# Interface substitutions in a minibinder against a Patulibacter ABATE domain-containing protein

The starting design is a 63-residue minibinder, two helices joined by a loop, set against a largely helical face of an ABATE domain-containing protein from Patulibacter, possibly a single domain of it. All structures and effects described here come from computational prediction, with no binding measured.

Target: MTGPCLDERSTVSLAFANSGEPSRDAADAAGQLTAWLQQHGLLDGDGEVTRAELARFRMLRDAVRGVLHARVEGRAPDSSAVRVIDAAALAAPGTTIGVWDDDGSVTRGWRSTGGDPLDRAAATIAADVVDLVVDHGERLGTEGEGARARLVLRSPQPAAR

Starting design: NEDWEDFLDELEEFLEEMFRMMLKYGGDLTPSEMRELIRRMIRMFRRYFRAYRRRRRRRRRRR

The binder's first helix reaches target Arg83 through Glu13 and Glu17, and target Met59 and Asp62 through Tyr25. Its loop rests on target Arg51. Its second helix runs from target Thr50 and Ala52 to Ala87, Leu90 and Ala91. Substitutions always refer to the binder, and each mutant is compared with the template, the best design so far.

## 1. E36L and R40E

The E36L/R40E mutant looks like a step backward in predicted binding. No reliable pose emerges. In the template, Glu36 hydrogen-bonds to target Thr50, and Arg40 forms salt bridges with target Glu53 and Asp116. Leucine cannot make that hydrogen bond, and glutamate may be repelled by those acids.

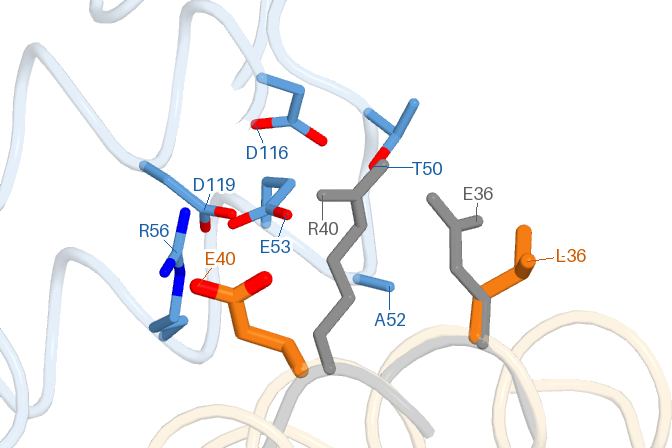
R40E and E36L overlaid on the template pose near target Thr50, Glu53 and Asp116, with old side chains gray, new ones orange and target residues blue. Here and below, any dashes link polar atoms that lie close in one sampled model; the discussion ignores those that don't recur across predictions.

## 2. E13K and Y25A

Carrying E13K and Y25A, the binder is predicted to bind worse than the template. Its placement is uncertain. Lysine replaces a salt-bridge partner of target Arg83 with a like charge, while alanine lacks the ring that lies against target Ala55, Arg58, Met59 and Asp62. Either could be responsible.

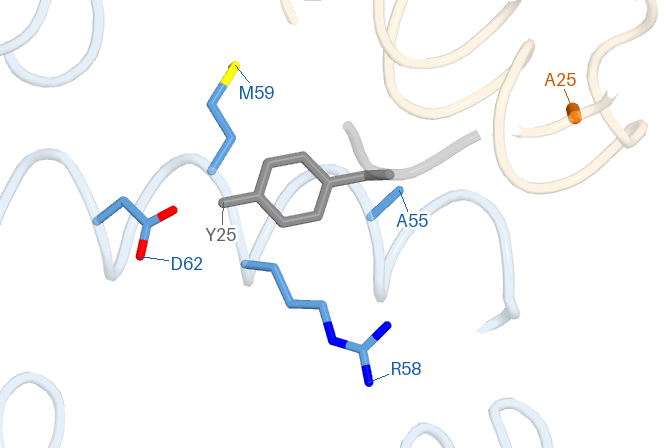
Y25A overlaid on the template pose near target Arg58, Met59 and Asp62.

## 3. Y25F and E33L

For Y25F with E33L, the prediction is a loss in affinity. The model cannot place this mutant with confidence. Phenylalanine keeps the ring but lacks the hydroxyl for bonding to target Asp62, and leucine cannot form Glu33's salt bridge with target Arg51. These polar links may help align the binder.

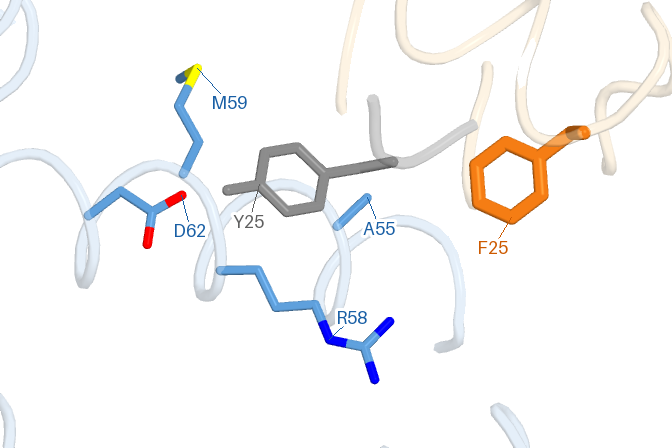
Y25F overlaid on the template pose near target Met59 and Asp62.

## 4. R20N, E33V and Y48F

Together, R20N, E33V and Y48F are predicted to reduce affinity. No dependable pose is found. Arg20 only grazes target Ser80, and phenylalanine retains the ring that Tyr48 lays across target Arg83, Asp86, Ala87 and Leu90. Losing Glu33's charge is therefore a plausible, though unisolated, cause.

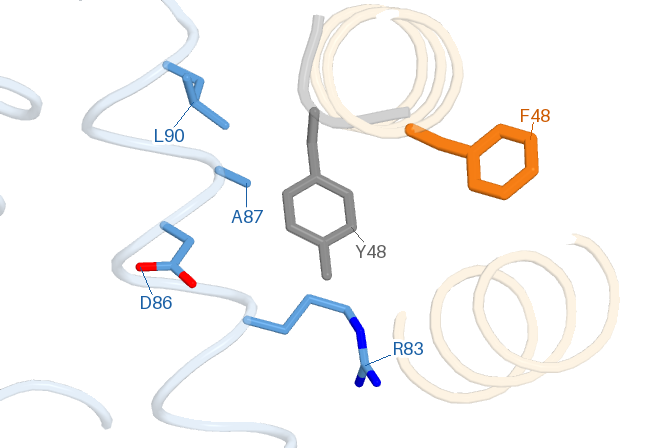
Y48F overlaid on the template pose near target Arg83, Asp86, Ala87 and Leu90.

## 5. E13Q and E33R

The modelled interaction of the E13Q/E33R mutant loses strength against the template. Its pose is unresolved. The substitutions remove the acids paired with target Arg83 and Arg51, and Arg33 may also repel the latter.

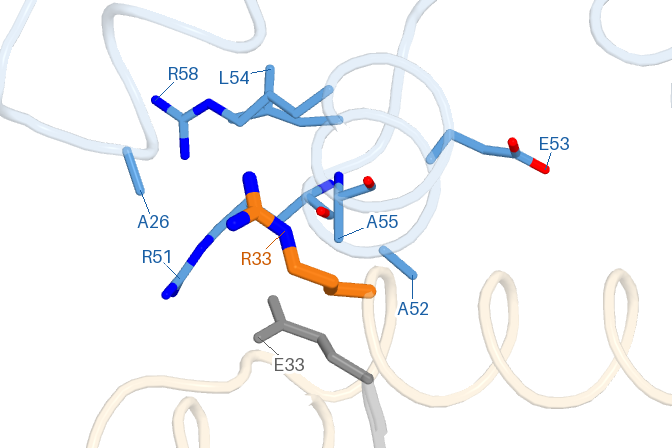
E33R overlaid on the template pose near target Arg51.

## 6. L37F and R47N

With L37F and R47N, the computed outcome is a large improvement. Phe37 keeps leucine's contacts with target Ala55 and Arg56 and adds Ala52, although binder Tyr25 loses touch with Ala55. Arg47's hydrogen bond to the backbone of target Ala91 gives way to one from Asn47 to that of Leu90. The broad ring may cover the small alanines better, but the two effects cannot be separated. This mutant becomes the template.

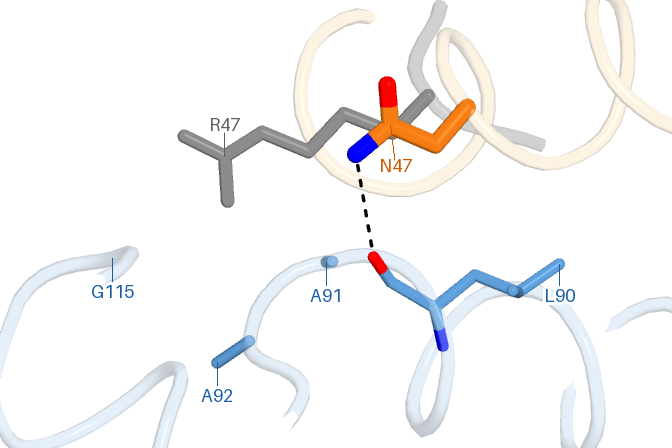
R47N beside target Leu90 and Ala91.

## 7. L29Q, M44V and Y48D

The L29Q/M44V/Y48D mutant looks like a major setback in the prediction. It has no trustworthy pose. Leu29 normally rests on target Arg51, Met44 on Ala87, Ala88 and Ala91, and Tyr48 on the stretch from Arg83 to Leu90. All lose hydrophobic surface, and Asp48 may be repelled by target Asp86.

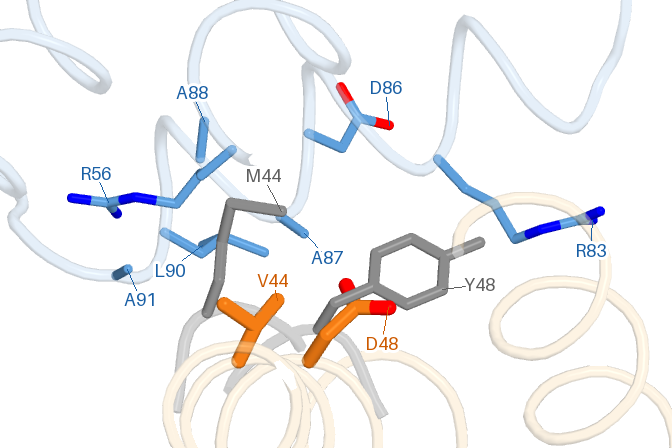
M44V and Y48D overlaid on the template pose near target Asp86, Ala87 and Leu90.

## 8. R40I and N47A

Carrying R40I and N47A, the binder is expected to bind better than the template. Ile40 gives up arginine's salt bridges but lies against target Ala52, Glu53 and Arg56, ending a like-charge approach to Arg56. Ala47 still touches target Leu90 without the hydrogen bond, and binder Glu36 now also packs against target Thr50. Closer packing, reduced repulsion and alanine's preference for helices may all contribute. Both substitutions are retained.

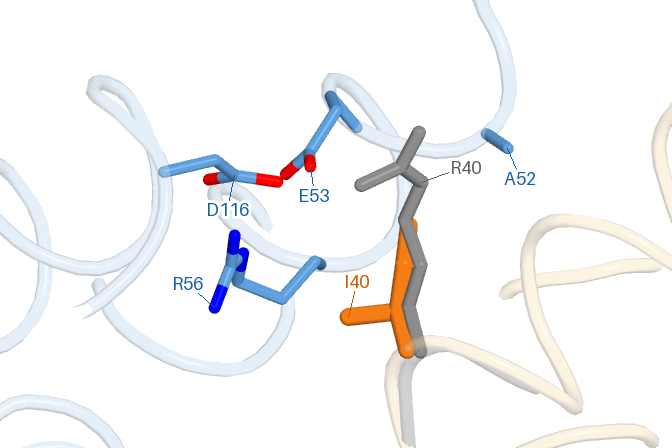
R40I beside target Ala52, Glu53, Arg56 and Asp116.

## 9. L29K and E36H

For L29K with E36H, the model points to a loss in affinity. His36 reproduces glutamate's hydrogen bond to target Thr50 and its packing there and at Ala52. Lys29 looks the likelier cause, since it trades packing against target Arg51 for a nearby positive charge.

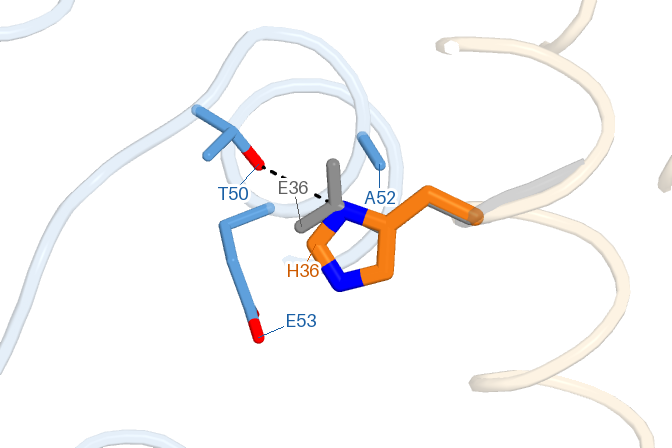
E36H beside target Thr50 and Ala52.

## 10. W4E and A51G

W4E and A51G together are predicted to preserve affinity. Neither residue at position 4 makes lasting contact with the target. Gly51 loses alanine's contact with target Leu90, which suggests that this contact matters little. The template is unchanged.

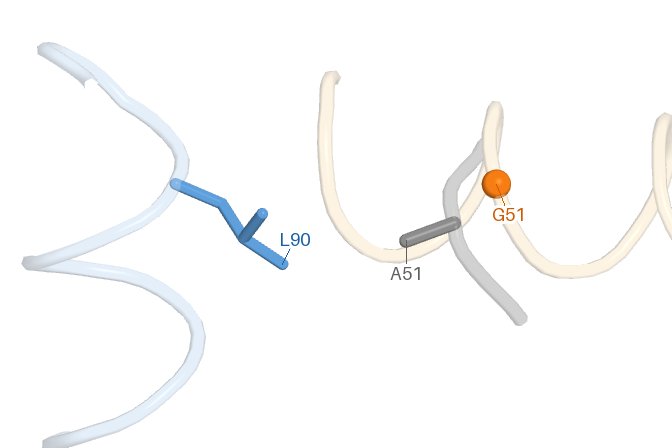
A51G beside target Leu90.

## 11. E36L, F37L and I40P

The modelled interaction of the E36L/F37L/I40P mutant is far weaker than the template's. The binder shifts: Leu36 loses the hydrogen bond to target Thr50, Leu37 contacts Met59 instead of Ala52, and Pro40 lands on Ala87. Binder Arg43 also loses its salt bridge with target Asp119. Proline probably distorts the helix, compounding the loss of the ring.

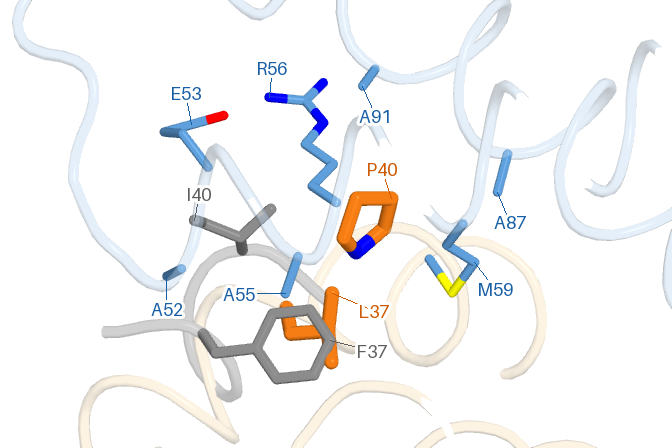
F37L and I40P near target Ala52, Arg56, Met59 and Ala87.

## 12. F37V and A47L

With F37V and A47L, the computed outcome is a steep decline. The pose becomes uncertain. Valine is short, a poor helix former and unlikely to span target Ala52, Ala55 and Arg56 as Phe37 does. Leucine's extra bulk beside target Leu90 may contribute too.

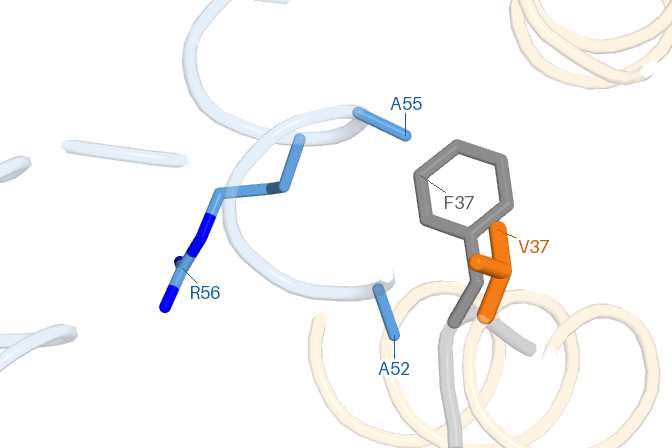
F37V beside target Ala52, Ala55 and Arg56.

## 13. L29Q and Y48W

The L29Q/Y48W mutant looks like a step backward in modelled affinity. Trp48 touches the same target residues as tyrosine, while Gln29 exchanges packing against target Arg51 for a hydrogen bond to its backbone. That may be a poor trade, though the contacts do not settle the cause.

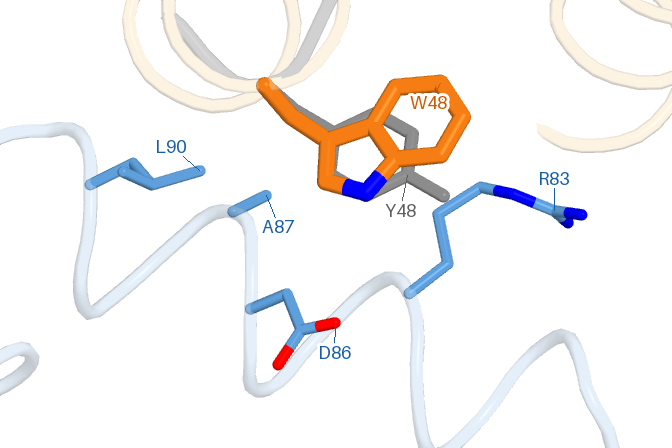
Y48W beside target Arg83, Asp86, Ala87 and Leu90.

## 14. Y25S, E33W and M44F

Carrying Y25S, E33W and M44F, the binder is predicted to bind far worse than the template. No convincing pose remains. Serine is probably too short to reach target Asp62, and tryptophan cannot form a salt bridge with Arg51. A rigid ring may also fit poorly where Met44 lies among target Arg56, Met59, Ala87, Ala88 and Ala91.

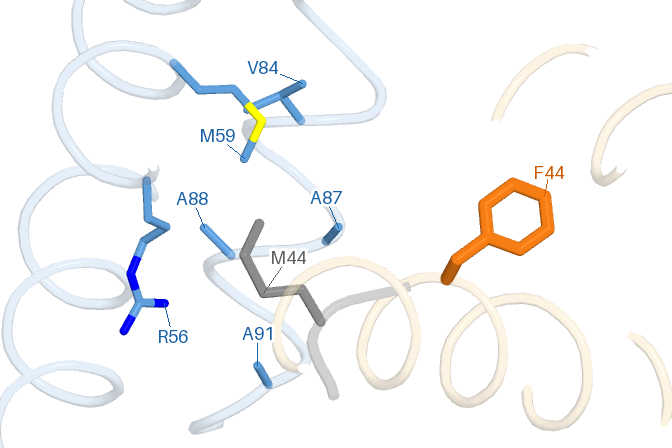
M44F overlaid on the template pose near target Arg56, Met59 and Ala87.

## 15. L29V and F45L

For L29V with F45L, the prediction is a large loss in affinity. Val29 only brushes target Arg51, and Leu45 loses phenylalanine's contacts with target Arg83 and Ala87. Binder Tyr25 regains target Ala55, while Met44 leaves target Arg56. Thinner packing at separate parts of the interface may explain the decline.

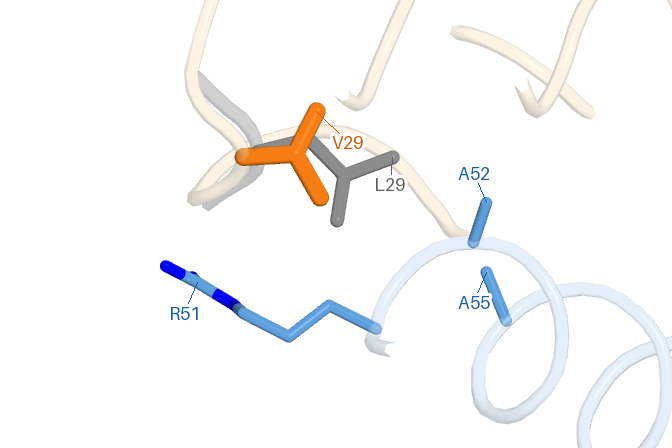
L29V near target Arg51, Ala52 and Ala55.

## 16. E17M, R20Y and F45Q

Together, E17M, R20Y and F45Q are predicted to enhance affinity. Met17 replaces a salt bridge to target Arg83 with packing against Ser80, Arg83 and Val84. Neither Tyr20 nor Gln45 makes steady target contact, but binder Phe14 now reaches target Ala87, while Met44 leaves Arg56. The first helix may thus compensate for the missing Phe45. Because position 45 loses its contacts here too, Val29 becomes the stronger suspect in mutant 15. All three substitutions enter the template.

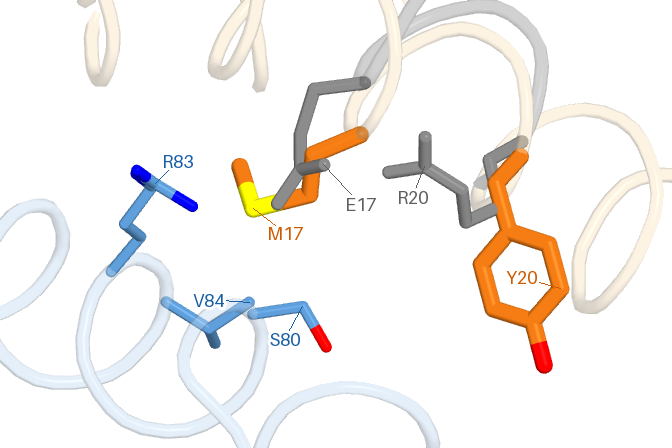
E17M and R20Y near target Ser80, Arg83 and Val84.

## 17. L29F and M44L

The modelled interaction of the L29F/M44L mutant weakens sharply. Phe29 extends its contacts from target Arg51 to Ala52 and Ala55. Leu44, however, keeps only target Ala87, losing Met59 and Val84, and binder Phe14 leaves Ala87. Branched leucine seems to lack methionine's reach, although Phe29 may share the blame.

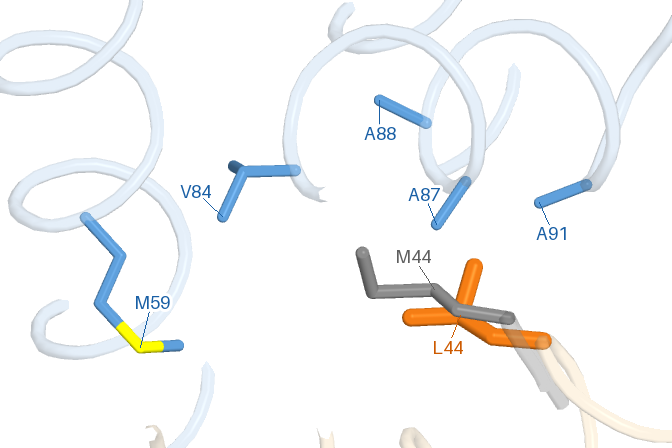
M44L near target Met59, Val84 and Ala87.

## 18. I38R, M44L and R55E

With I38R, M44L and R55E, the computed outcome is a severe decline. The binder cannot be placed reliably. Its Ile38 has no steady target contact and its Arg55 only skims target Leu90, which points again to Leu44. Arg38 could also disturb the binder's own fold.

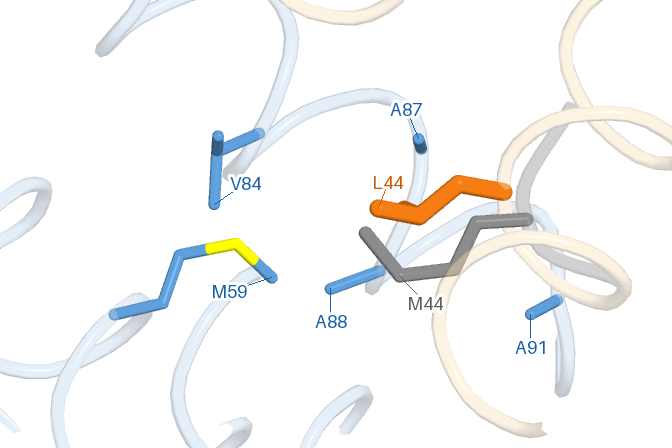
M44L overlaid on the template pose near target Met59, Val84 and Ala87.

## 19. M17D, M44L and R62A

The M17D/M44L/R62A mutant looks like a large step backward in predicted binding. Its pose is undetermined. Binder Arg62 makes no lasting target contact, so the likelier causes are Leu44 and Asp17, which is short, charged and ill suited to replace methionine against target Val84.

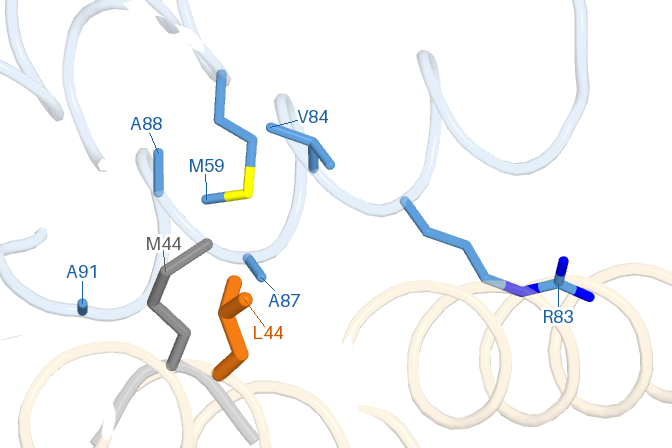
M44L overlaid on the template pose near target Met59, Arg83, Val84 and Ala87.

## What the predictions favor

The best design is mutant 16, which carries E17M, R20Y, L37F, R40I, F45Q and R47A relative to the start. It has a confidently modelled interface and is predicted to bind far better than the starting design.

Final design: NEDWEDFLDELEEFLEMMFYMMLKYGGDLTPSEMREFIRIMIRMQRAYFRAYRRRRRRRRRRR

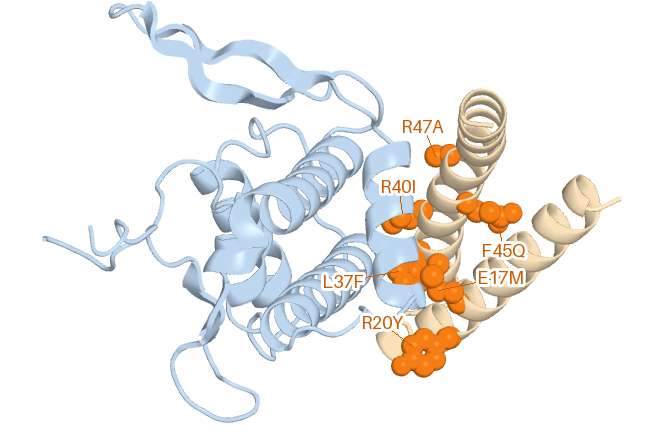
The final complex, with the target pale blue, the binder pale orange and side chains that differ from the start as orange spheres.

Every mutant combines substitutions, so preferences at single positions are inferences. The predictions favor a hydrophobic center on the binder: an aromatic ring at 37 and isoleucine at 40 over the target's Ala52 to Arg56 stretch, flexible methionine at 44 between target Met59, Val84 and Ala87, and methionine at 17 against Val84. Binder Phe14 and Tyr48 cover target Arg83 and Ala87, while a small residue suffices at 47 beside Leu90.

Around this center, the favored design pairs binder Tyr25 with target Asp62, Leu29 and Glu33 with Arg51, and Glu36 with Thr50. Binder Glu10 forms a salt bridge with target Arg83, which Glu13 also contacts, and binder Arg43 pairs with target Asp116 and Asp119.

The predictions disfavor positive charges facing target Arg51 or Arg83, an acid at binder position 40 or 48, proline within the second helix, and smaller residues at 37. Every mutant that replaces Tyr25, Leu29 or Glu33 is predicted to bind worse, and every one that replaces Met44 far worse.